Changing a two-helix minibinder against ribosomal RNA large subunit methyltransferase H

The residue that stands out in this site is a tryptophan on a target helix, a broad aromatic surface that a binder can cover with greasy side chains. The target is ribosomal RNA large subunit methyltransferase H from Verrucomicrobiota, and the sequence used may be one domain of it. The binder is a 73-residue minibinder. Every structure and every binding outcome described here is a computed inference, not a laboratory observation.

Target sequence: MHWRIVTVGKPALSWARQGLDDYLHRLRRVAKVEHVVIKEGPRDHVETQLLQASADSFRIVLDERGKAYRSLDLARWIEQKDLHGTKRASLIIGGADGHSAAFRAQADECWTLSSFTLQHEIALVVLAEQLYRAYSILRNEPYHRE
Starting binder sequence: SEEEEKEVAFLEYLERYDEEREELLRALVEFQEAARESDGKGSEAEELFGQLFKEALRAMPDEDDEFFEELAQ

The predicted pose of the binder on its target:
């Protein structure tokens, strides 16, 4: 699967920028991943750009009302999407203003990364780490044949 | 059997990992909320805590590389 992580703006916090770079580097050893940054701006414009950047892909929107996945469940999700021929998945992290209902309706799935609301730059680091963990699980998967 | 014991150990590890990760995230969020309520001091303390969080989160997979390799065999 080819991942496209679509974000609005870059992390301002030095630790978040470093954490993102670290995990994207590690993740790229095991998966095809690109990071697309949308400039901040009015919500309608940003949402148009987010939809353009995620075209022709399985759209996942990070939203606090989304489904939470444990590490094993995320690994199973990736495996199932690969088996069903999903070629590209876009993970969309919106700006501080959140997403409109119309935008959320364009998502194939909505995910949440925790039981708490996360700032977008924290969410990005957490997402990159969680994807890397899921691929680590899949590399060891022979003992996951349930 | 040994294979079943390894599978159980791996599932227990993943559960513990998920729990520890959730605890780290909760601590980070609570710290950030407290820092925002403190005028003018939040960004420096938030940066330091975030650095510690990043290092803790990064170390969890690396510390268990041997564990993963044993389970994969």
């Amino acid at each position: 699967m080819h991942w496209r992580i679509v974000t609005v703006g870059k992390p301002a916090l030095s630790w978040a920028r470093q954490g993102l770079d670290d995990y994207l580097h590690r993740l790229r050893r095991v998966a095809k991943v690109e990071h697309v940054v949308i400039k901040e701006g009015p919500r309608d414009h940003v949402e148009t750009q987010l939809l353009q950047a995620s075209a022709d892909s399985f759209r996942i929107v990070l939203d606090e009302r989304g489904k939470a996945y444990r590490s094993l469940d995320l690994a199973r999700w990736i495996e199932q999407k690969d088996l069903h021929g999903t070629k590209r998945a876009s993970l969309i992290i919106g700006g501080a203003d959140g997403h409109s209902a119309a935008f959320r309706a364009q998502a194939d799935e909505c995910w949440t990364l925790s039981s708490f609301t996360l700032q977008h730059e924290i969410a990005l680091v957490v997402l990159a780490e969680q994807l890397y963990r899921a691929y680590s699980i899949l590399r060891n998967e022979p003992y996951h044949r349930e | 059997s040994e294979e079943e014991e390894k599978e159980v150990a791996f599932l227990e590890y993943l559960e513990r990992y998920d729990e520890e990760r959730e605890e780290l995230l909760r601590a980070l969020v609570e710290f950030q909320e407290a820092a925002r309520e403190s005028d003018g001091k939040g960004s420096e303390a938030e940066e330091l805590f975030g650095q510690l969080f990043k290092e803790a989160l990064r170390a969890m997979p690396d510390e268990d590389d041997e564990f993963f390799e044993e389970l994969a065999q």

The tryptophan is the target's Trp15. In the starting model, Leu28 on the binder's helix 1 and Phe53 on its helix 2 pack against it. Elsewhere on helix 1, Leu14 covers the target's Leu72 and Ile137, Leu25 and Val29 meet its Phe116, and Tyr17 and Arg21 engage its Glu129. On helix 2, the binder's Asp62 forms a salt bridge with the target's Arg26. This is the first working design.

1. Round 1 makes two changes on helix 1, E7V/L14P. Glu7 only grazes the target's Tyr143, while Leu14 packs against Leu72 and Ile137. The E7V/L14P substitution is predicted to reduce affinity for the target by a large margin, so the working design stays as it was. The model no longer places the binder with confidence, leaving no reliable contacts to compare. Proline disrupts helices, which probably matters at position 14, but the pair was not tested apart.

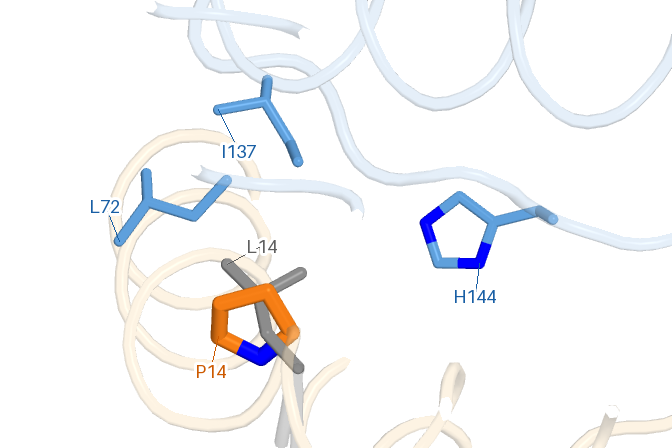
Close-up of L14P, with the old side chain in gray, the new one in orange and the target's Leu72, Ile137 and His144 in blue. The close-ups each come from a single predicted structure, whose polar contacts are dashed; the text goes by what most predictions agree on, which may be fewer bonds.

2. Round 2 changes one helix 1 residue, V29N. Val29 rests on the target's Phe116. The binder bearing V29N is predicted to stick to the target about as well as the working design, which is kept. Asn29 still lies against Phe116. Nearby, the binder's Asp18 gains a salt bridge with the target's Arg70, while Glu22 loses its contact with Phe116. The preserved contact at position 29 may explain why so little changes.

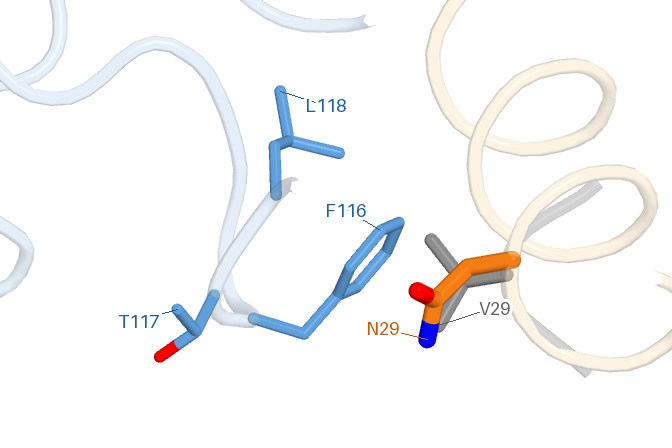
Close-up of V29N beside the target's Phe116, Thr117 and Leu118.

3. Round 3 pairs two neighbors on helix 1, F10M/L11F. Phe10 packs on the target's Ile137, and Leu11 just reaches Leu72. In silico, the F10M/L11F variant's affinity is roughly on par with that of the working design, which is retained. Met10 moves to the target's Glu141 and Pro142, and Phe11 still makes only a marginal contact with Leu72. The binder's Asp64 also gains a salt bridge with the target's Arg133. Both changes swap one hydrophobic side chain for another, which may be why the pair is tolerated.

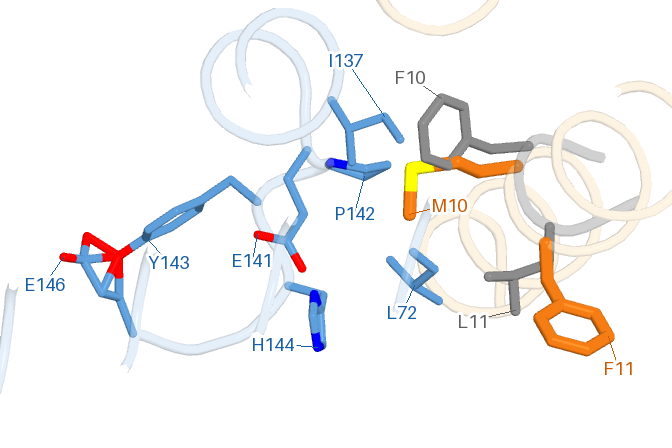
Close-up of F10M/L11F with target residues including Leu72, Ile137, Glu141 and Pro142.

4. Round 4 combines R26K on helix 1 with R58L on helix 2. The binder's Arg26 packs on the target's Phe116, and its Arg58 makes slight contact with Asp22 and Tyr23. Binding-wise, the R26K/R58L variant is predicted to be improved, and it becomes the working design. Lys26 stays on Phe116, Leu58 now packs on Tyr23, and the binder's Arg21 gains a hydrogen bond to the backbone of the target's Leu113. A greasy side chain suits the aromatic Tyr23, a likely contributor, though the two changes were not separated.

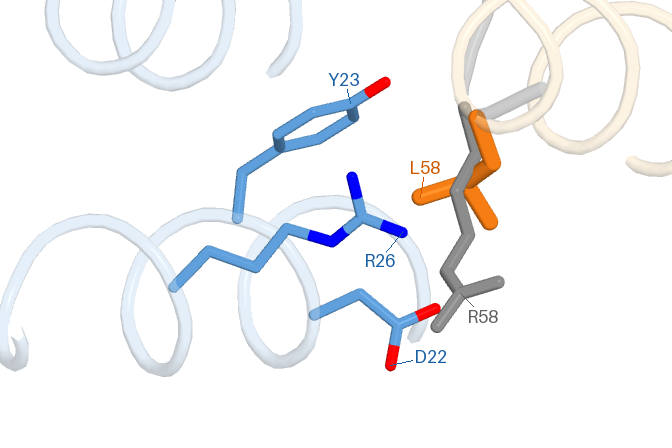
Close-up of R58L with the target's Asp22, Tyr23 and Arg26.

5. Round 5 tries L25Y on helix 1 with L57E on helix 2. Leu25 packs on the target's Phe116 and Val126. Leu57 packs on Tyr23 and Glu129, and its backbone hydrogen-bonds to Tyr23. The L25Y/L57E variant is set against the working design, and its predicted binding is found to be inferior; the working design stands. Tyr25 gains a hydrogen bond to the target's Gln130 and touches Ser114 and Val126, but Glu57 is left with only a faint contact with Tyr23. Putting a negative charge where leucine had packed near the target's Glu129 is a plausible cost, although the pair hides each change's share.

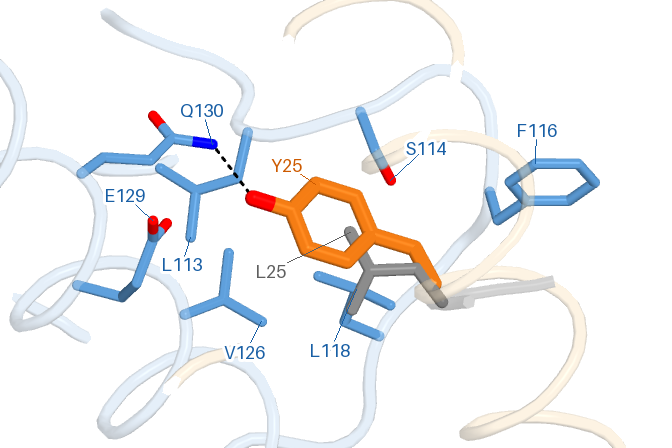
Close-up of L25Y with target residues including Ser114, Phe116, Val126 and Gln130.

6. Round 6 changes the far end of helix 1 and the later part of helix 2, R36S/E63H. Arg36 hydrogen-bonds to the target's Gln119, and Glu63 packs on Ser136. The R36S/E63H variant is thought, on the model's evidence, to leave this binder less able to bind the target, and the working design is unchanged. Neither new side chain keeps a steady contact, and the binder's Glu22 loses its contacts with the Ser115 backbone and Phe116. Serine is much shorter than arginine, so it probably cannot reach Gln119; how much each change costs is unknown.

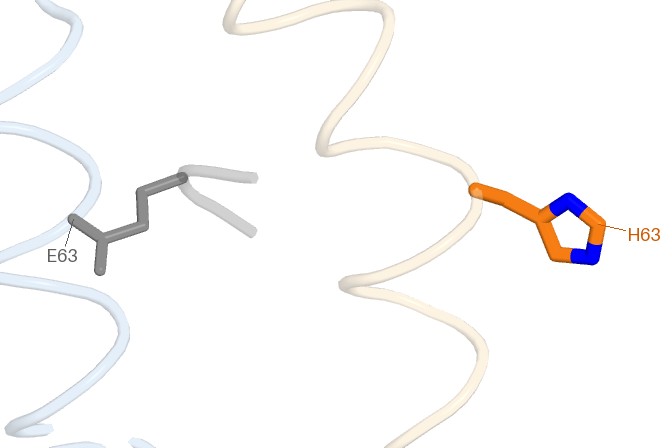
Close-up of E63H, with the old binder laid onto the new pose and no target residue close enough to be drawn.

7. Round 7 alters two helix 2 positions, E46S/L58V. Glu46 packs on the target's Leu13, and Leu58 on Tyr23. The E46S/L58V substitution is predicted to reduce affinity for the target, so the working design remains. Ser46 only brushes Leu13 and Trp15. Val58 has a backbone hydrogen bond to Tyr23 but no longer packs on it, and the binder's Leu25 and Val29 lose Phe116. Both new side chains are smaller, which may leave the surface less well covered, but the losses cannot be assigned to either one.

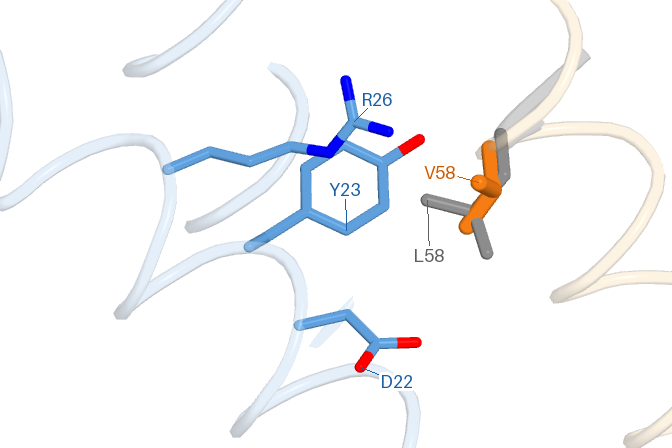
Close-up of L58V with the target's Asp22, Tyr23 and Arg26.

8. Round 8 returns to V29N, now in a binder carrying Lys26 and Leu58. Val29 again sits on the target's Phe116. The binder bearing V29N is predicted to stick to the target worse than the working design, which is kept. Asn29 still touches Phe116. The binder's Gln51 and Lys54 gain packing on Trp15, while Arg21 loses its hydrogen bond to the Leu113 backbone and Glu46 loses Leu13. These mixed contacts do not clearly explain the result, or why it differs from round 2.

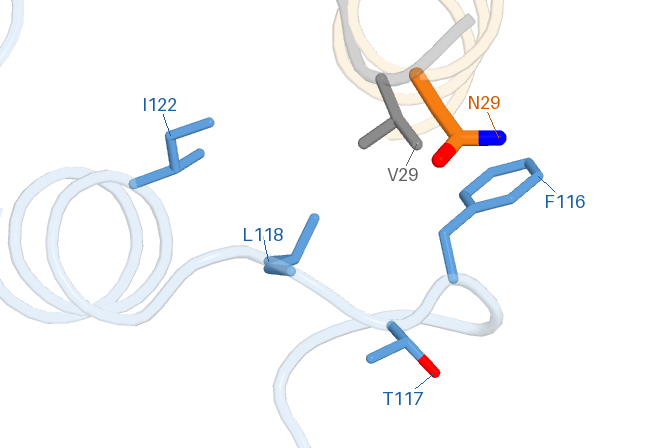
Close-up of V29N in the round 8 binder, with the target's Phe116, Thr117, Leu118 and Ile122.

9. Round 9 makes one helix 2 change, D62A. The binder's Asp62 forms a salt bridge with the target's Arg26. In silico, the D62A variant's affinity is about on par with that of the working design, which stays in place. Ala62 makes no steady contact, and the binder's Arg21 loses its hydrogen bond to the Leu113 backbone. The lost salt bridge apparently adds little to the predicted binding.

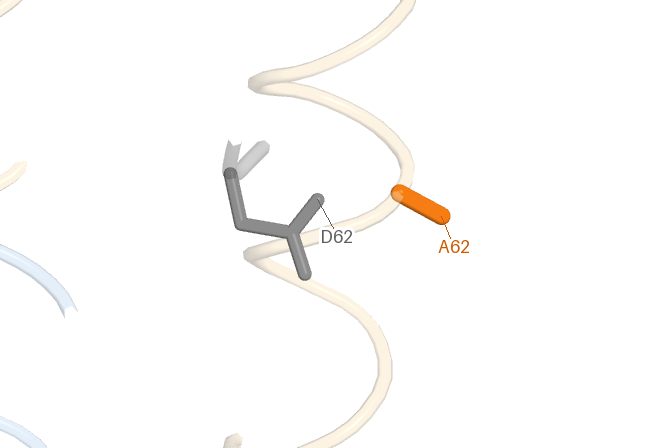
Close-up of D62A, with the old binder laid onto the new pose and no target residue close enough to be drawn.

10. Round 10 joins L11V on helix 1 to G50R on helix 2. Leu11 barely meets the target's Leu72, and Gly50 lies at the edge of Trp15. Binding-wise, the L11V/G50R variant is predicted to be impaired, and the working design is retained. Val11 loses its slight contact, while Arg50 packs on Trp15. The whole pose shifts, and hydrogen bonds from the binder's Arg21 and Glu22 to the target's backbone disappear. Arginine's bulk in place of glycine may force that shift, but the pair leaves this unproven.

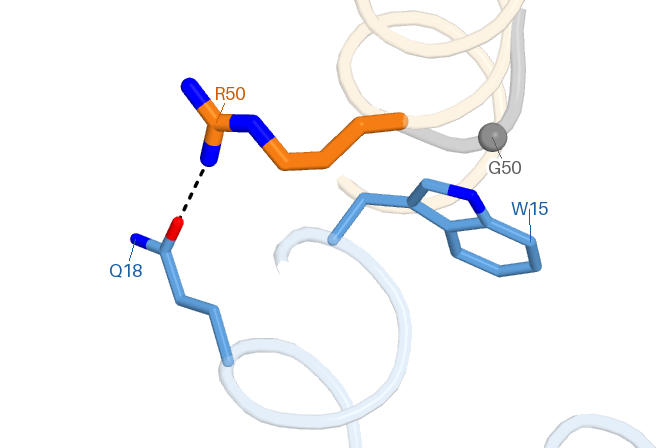
Close-up of G50R with the target's Trp15 and Gln18.

11. Round 11 changes a single helix 2 residue, P61T. The backbone of Pro61 hydrogen-bonds to the target's Arg133. The P61T variant is set against the working design, and its predicted binding is found to be far superior; it becomes the new working design. Thr61 hydrogen-bonds to the target's Tyr23 and packs on Tyr23, Arg26 and Tyr132. The binder's Asp18 gains a salt bridge with Arg133, and its Gln51 packs on Trp15, although Phe10 leaves Ile137. Threonine's small polar side chain offers a hydrogen bond that proline's cannot, which probably helps.

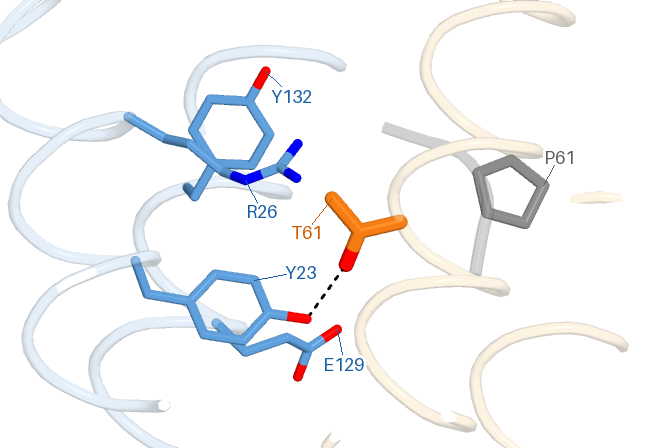
Close-up of P61T with the target's Tyr23, Arg26, Glu129 and Tyr132, the old binder laid onto the new pose.

12. Round 12 pairs E7Q on helix 1 with T61K on helix 2. Glu7 grazes the target's Tyr143, and Thr61 makes the contacts just described. The E7Q/T61K variant is expected to leave this binder far less able to bind the target, so the working design holds. Gln7 still makes only marginal contacts. Lys61 packs on the target's Arg26 and Tyr132 but loses Tyr23, and Leu57 also stops packing there. Lysine brings a positive charge close to Arg26, a likely penalty, though E7Q came with it.

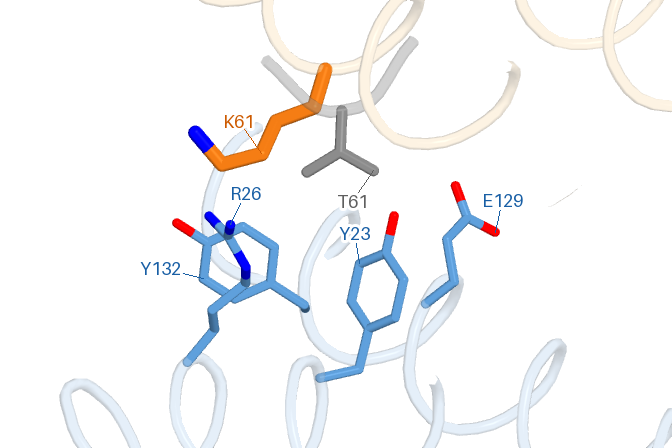
Close-up of T61K with the target's Tyr23, Arg26, Glu129 and Tyr132.

13. Round 13 makes one helix 1 change, Y17W. Tyr17 hydrogen-bonds to the target's Glu129 and packs on Glu129 and Arg133. The Y17W substitution is predicted to reduce affinity for the target, and the working design is kept. Trp17 still packs on both residues but makes no hydrogen bond to Glu129, and the binder's Gln51 loses Trp15. The missing hydrogen bond is the likeliest reason, since the aromatic packing survives.

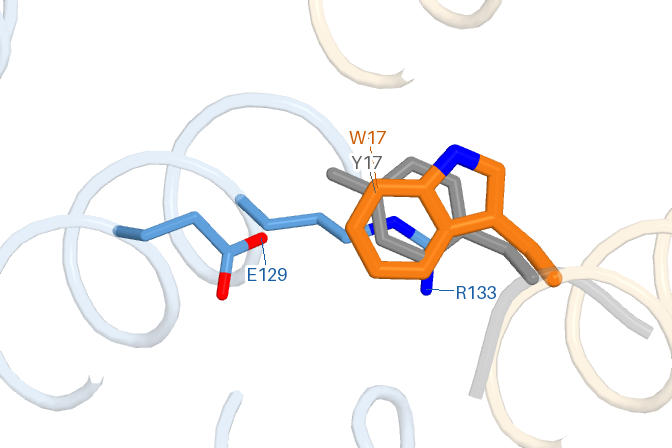
Close-up of Y17W with the target's Glu129 and Arg133.

14. Round 14 tests F68Y, near the end of helix 2. Phe68 packs on the target's Ser136, Ile137 and Asn140. The binder bearing F68Y is predicted to stick to the target about as well as the working design, which stays. Tyr68 keeps Ser136 and Asn140 but loses Ile137. The retained aromatic ring probably preserves most of what this position offers.

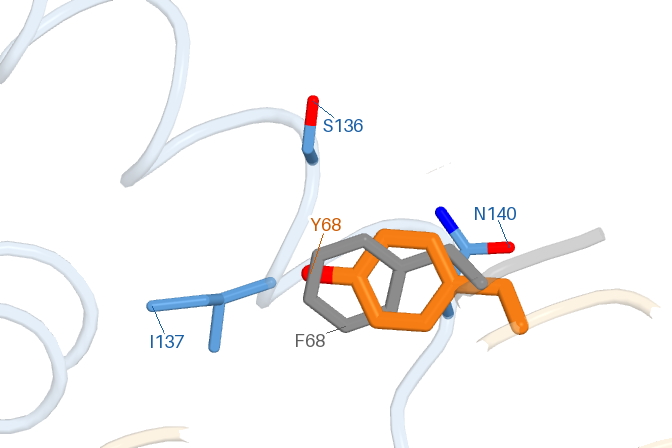
Close-up of F68Y with the target's Ser136, Ile137 and Asn140.

15. Round 15 changes helix 1 with L11Y. Leu11 has only a slight contact with the target's Leu72. In silico, the L11Y variant's affinity is approximately on par with that of the working design, which is retained. Tyr11 packs on Leu72 and Glu141 and hydrogen-bonds to Glu141. The binder's Phe10 gains Ile137 and Asn140, while Phe68 loses Ile137. The contacts alone do not show why these gains bring no predicted benefit.

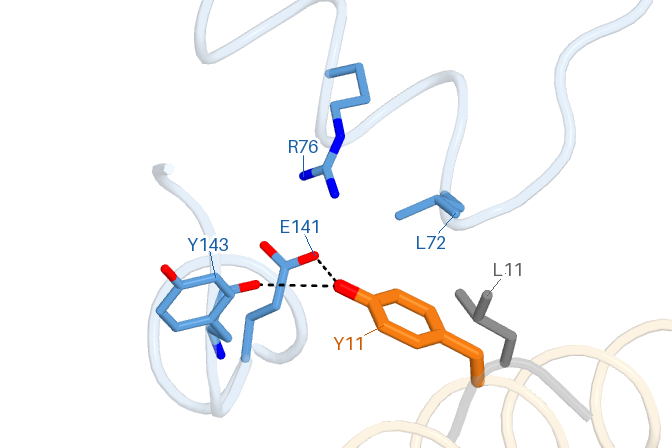
Close-up of L11Y with the target's Leu72, Arg76, Glu141 and Tyr143.

16. Round 16 combines E7R with L11Y. Glu7 and Leu11 both lie at the margin, near the target's Tyr143 and Leu72 respectively. Binding-wise, the E7R/L11Y variant is predicted to be essentially unchanged, and the working design stays. Arg7 packs on Pro142 and Tyr143 and hydrogen-bonds to the Pro142 backbone, while Tyr11 behaves as in round 15. Losses elsewhere, including the contact between the binder's Gln51 and the target's Trp15, may offset these gains.

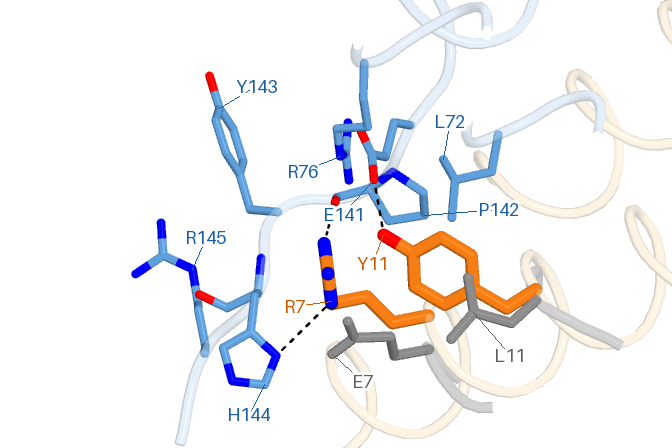
Close-up of E7R/L11Y with target residues including Leu72, Glu141, Pro142 and Tyr143.

17. Round 17 changes one helix 1 residue, L25T. Leu25 packs on the target's Val126. The L25T variant is set against the working design, and its predicted binding is found to be nearly indistinguishable; the working design is kept. Thr25 packs on Phe116 instead. One hydrophobic contact replaces another, which may account for the balance.

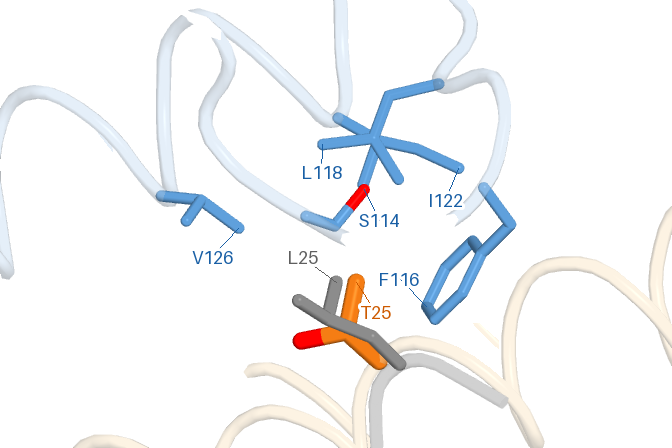
Close-up of L25T with the target's Ser114, Phe116, Leu118, Ile122 and Val126.

The best design overall is therefore the one from round 11, carrying R26K, R58L and P61T. Its predicted binding is far better than that of the starting binder, and its modelled interface is confident.

Final binder sequence: SEEEEKEVAFLEYLERYDEEREELLKALVEFQEAARESDGKGSEAEELFGQLFKEALLAMTDEDDEFFEELAQ

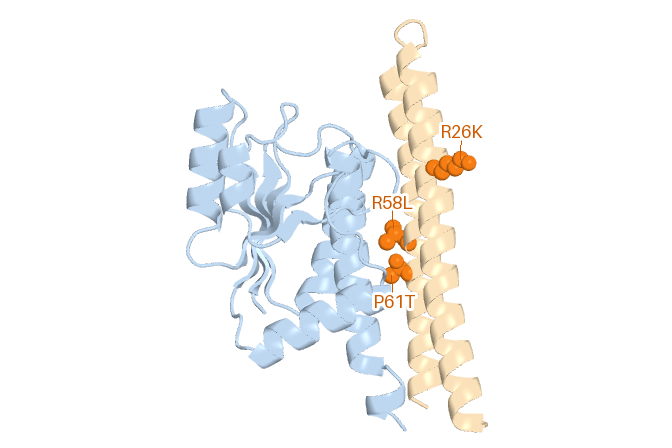
The whole final complex, with the target in pale blue, the binder in pale orange and the side chains that differ from the start as orange spheres.

What this target wants, as far as the predictions show, is a helix 2 that fits around Tyr23. They favor a small side chain at position 61 that can hydrogen-bond there, and threonine is the clearest single improvement. Leucine at 58 looks useful for packing on the same tyrosine, though it arrived with R26K. Leucine also seems the safer choice at 57. On helix 1, tyrosine at 17 is favored because it both packs on Glu129 and hydrogen-bonds to it. Valine at 29 is the cautious choice, since asparagine was neutral in one background and harmful in another.

Other positions are more forgiving. Position 25 accepts threonine, 68 accepts tyrosine, 11 accepts tyrosine, and 62 can lose its charge at little predicted cost. The predictions advise against lysine at 61, close to the target's Arg26, and against proline within helix 1. They also urge caution with arginine at 50 and with shortening Arg36 or Glu46, although each of those changes, like the lysine and the proline, was tested only alongside another.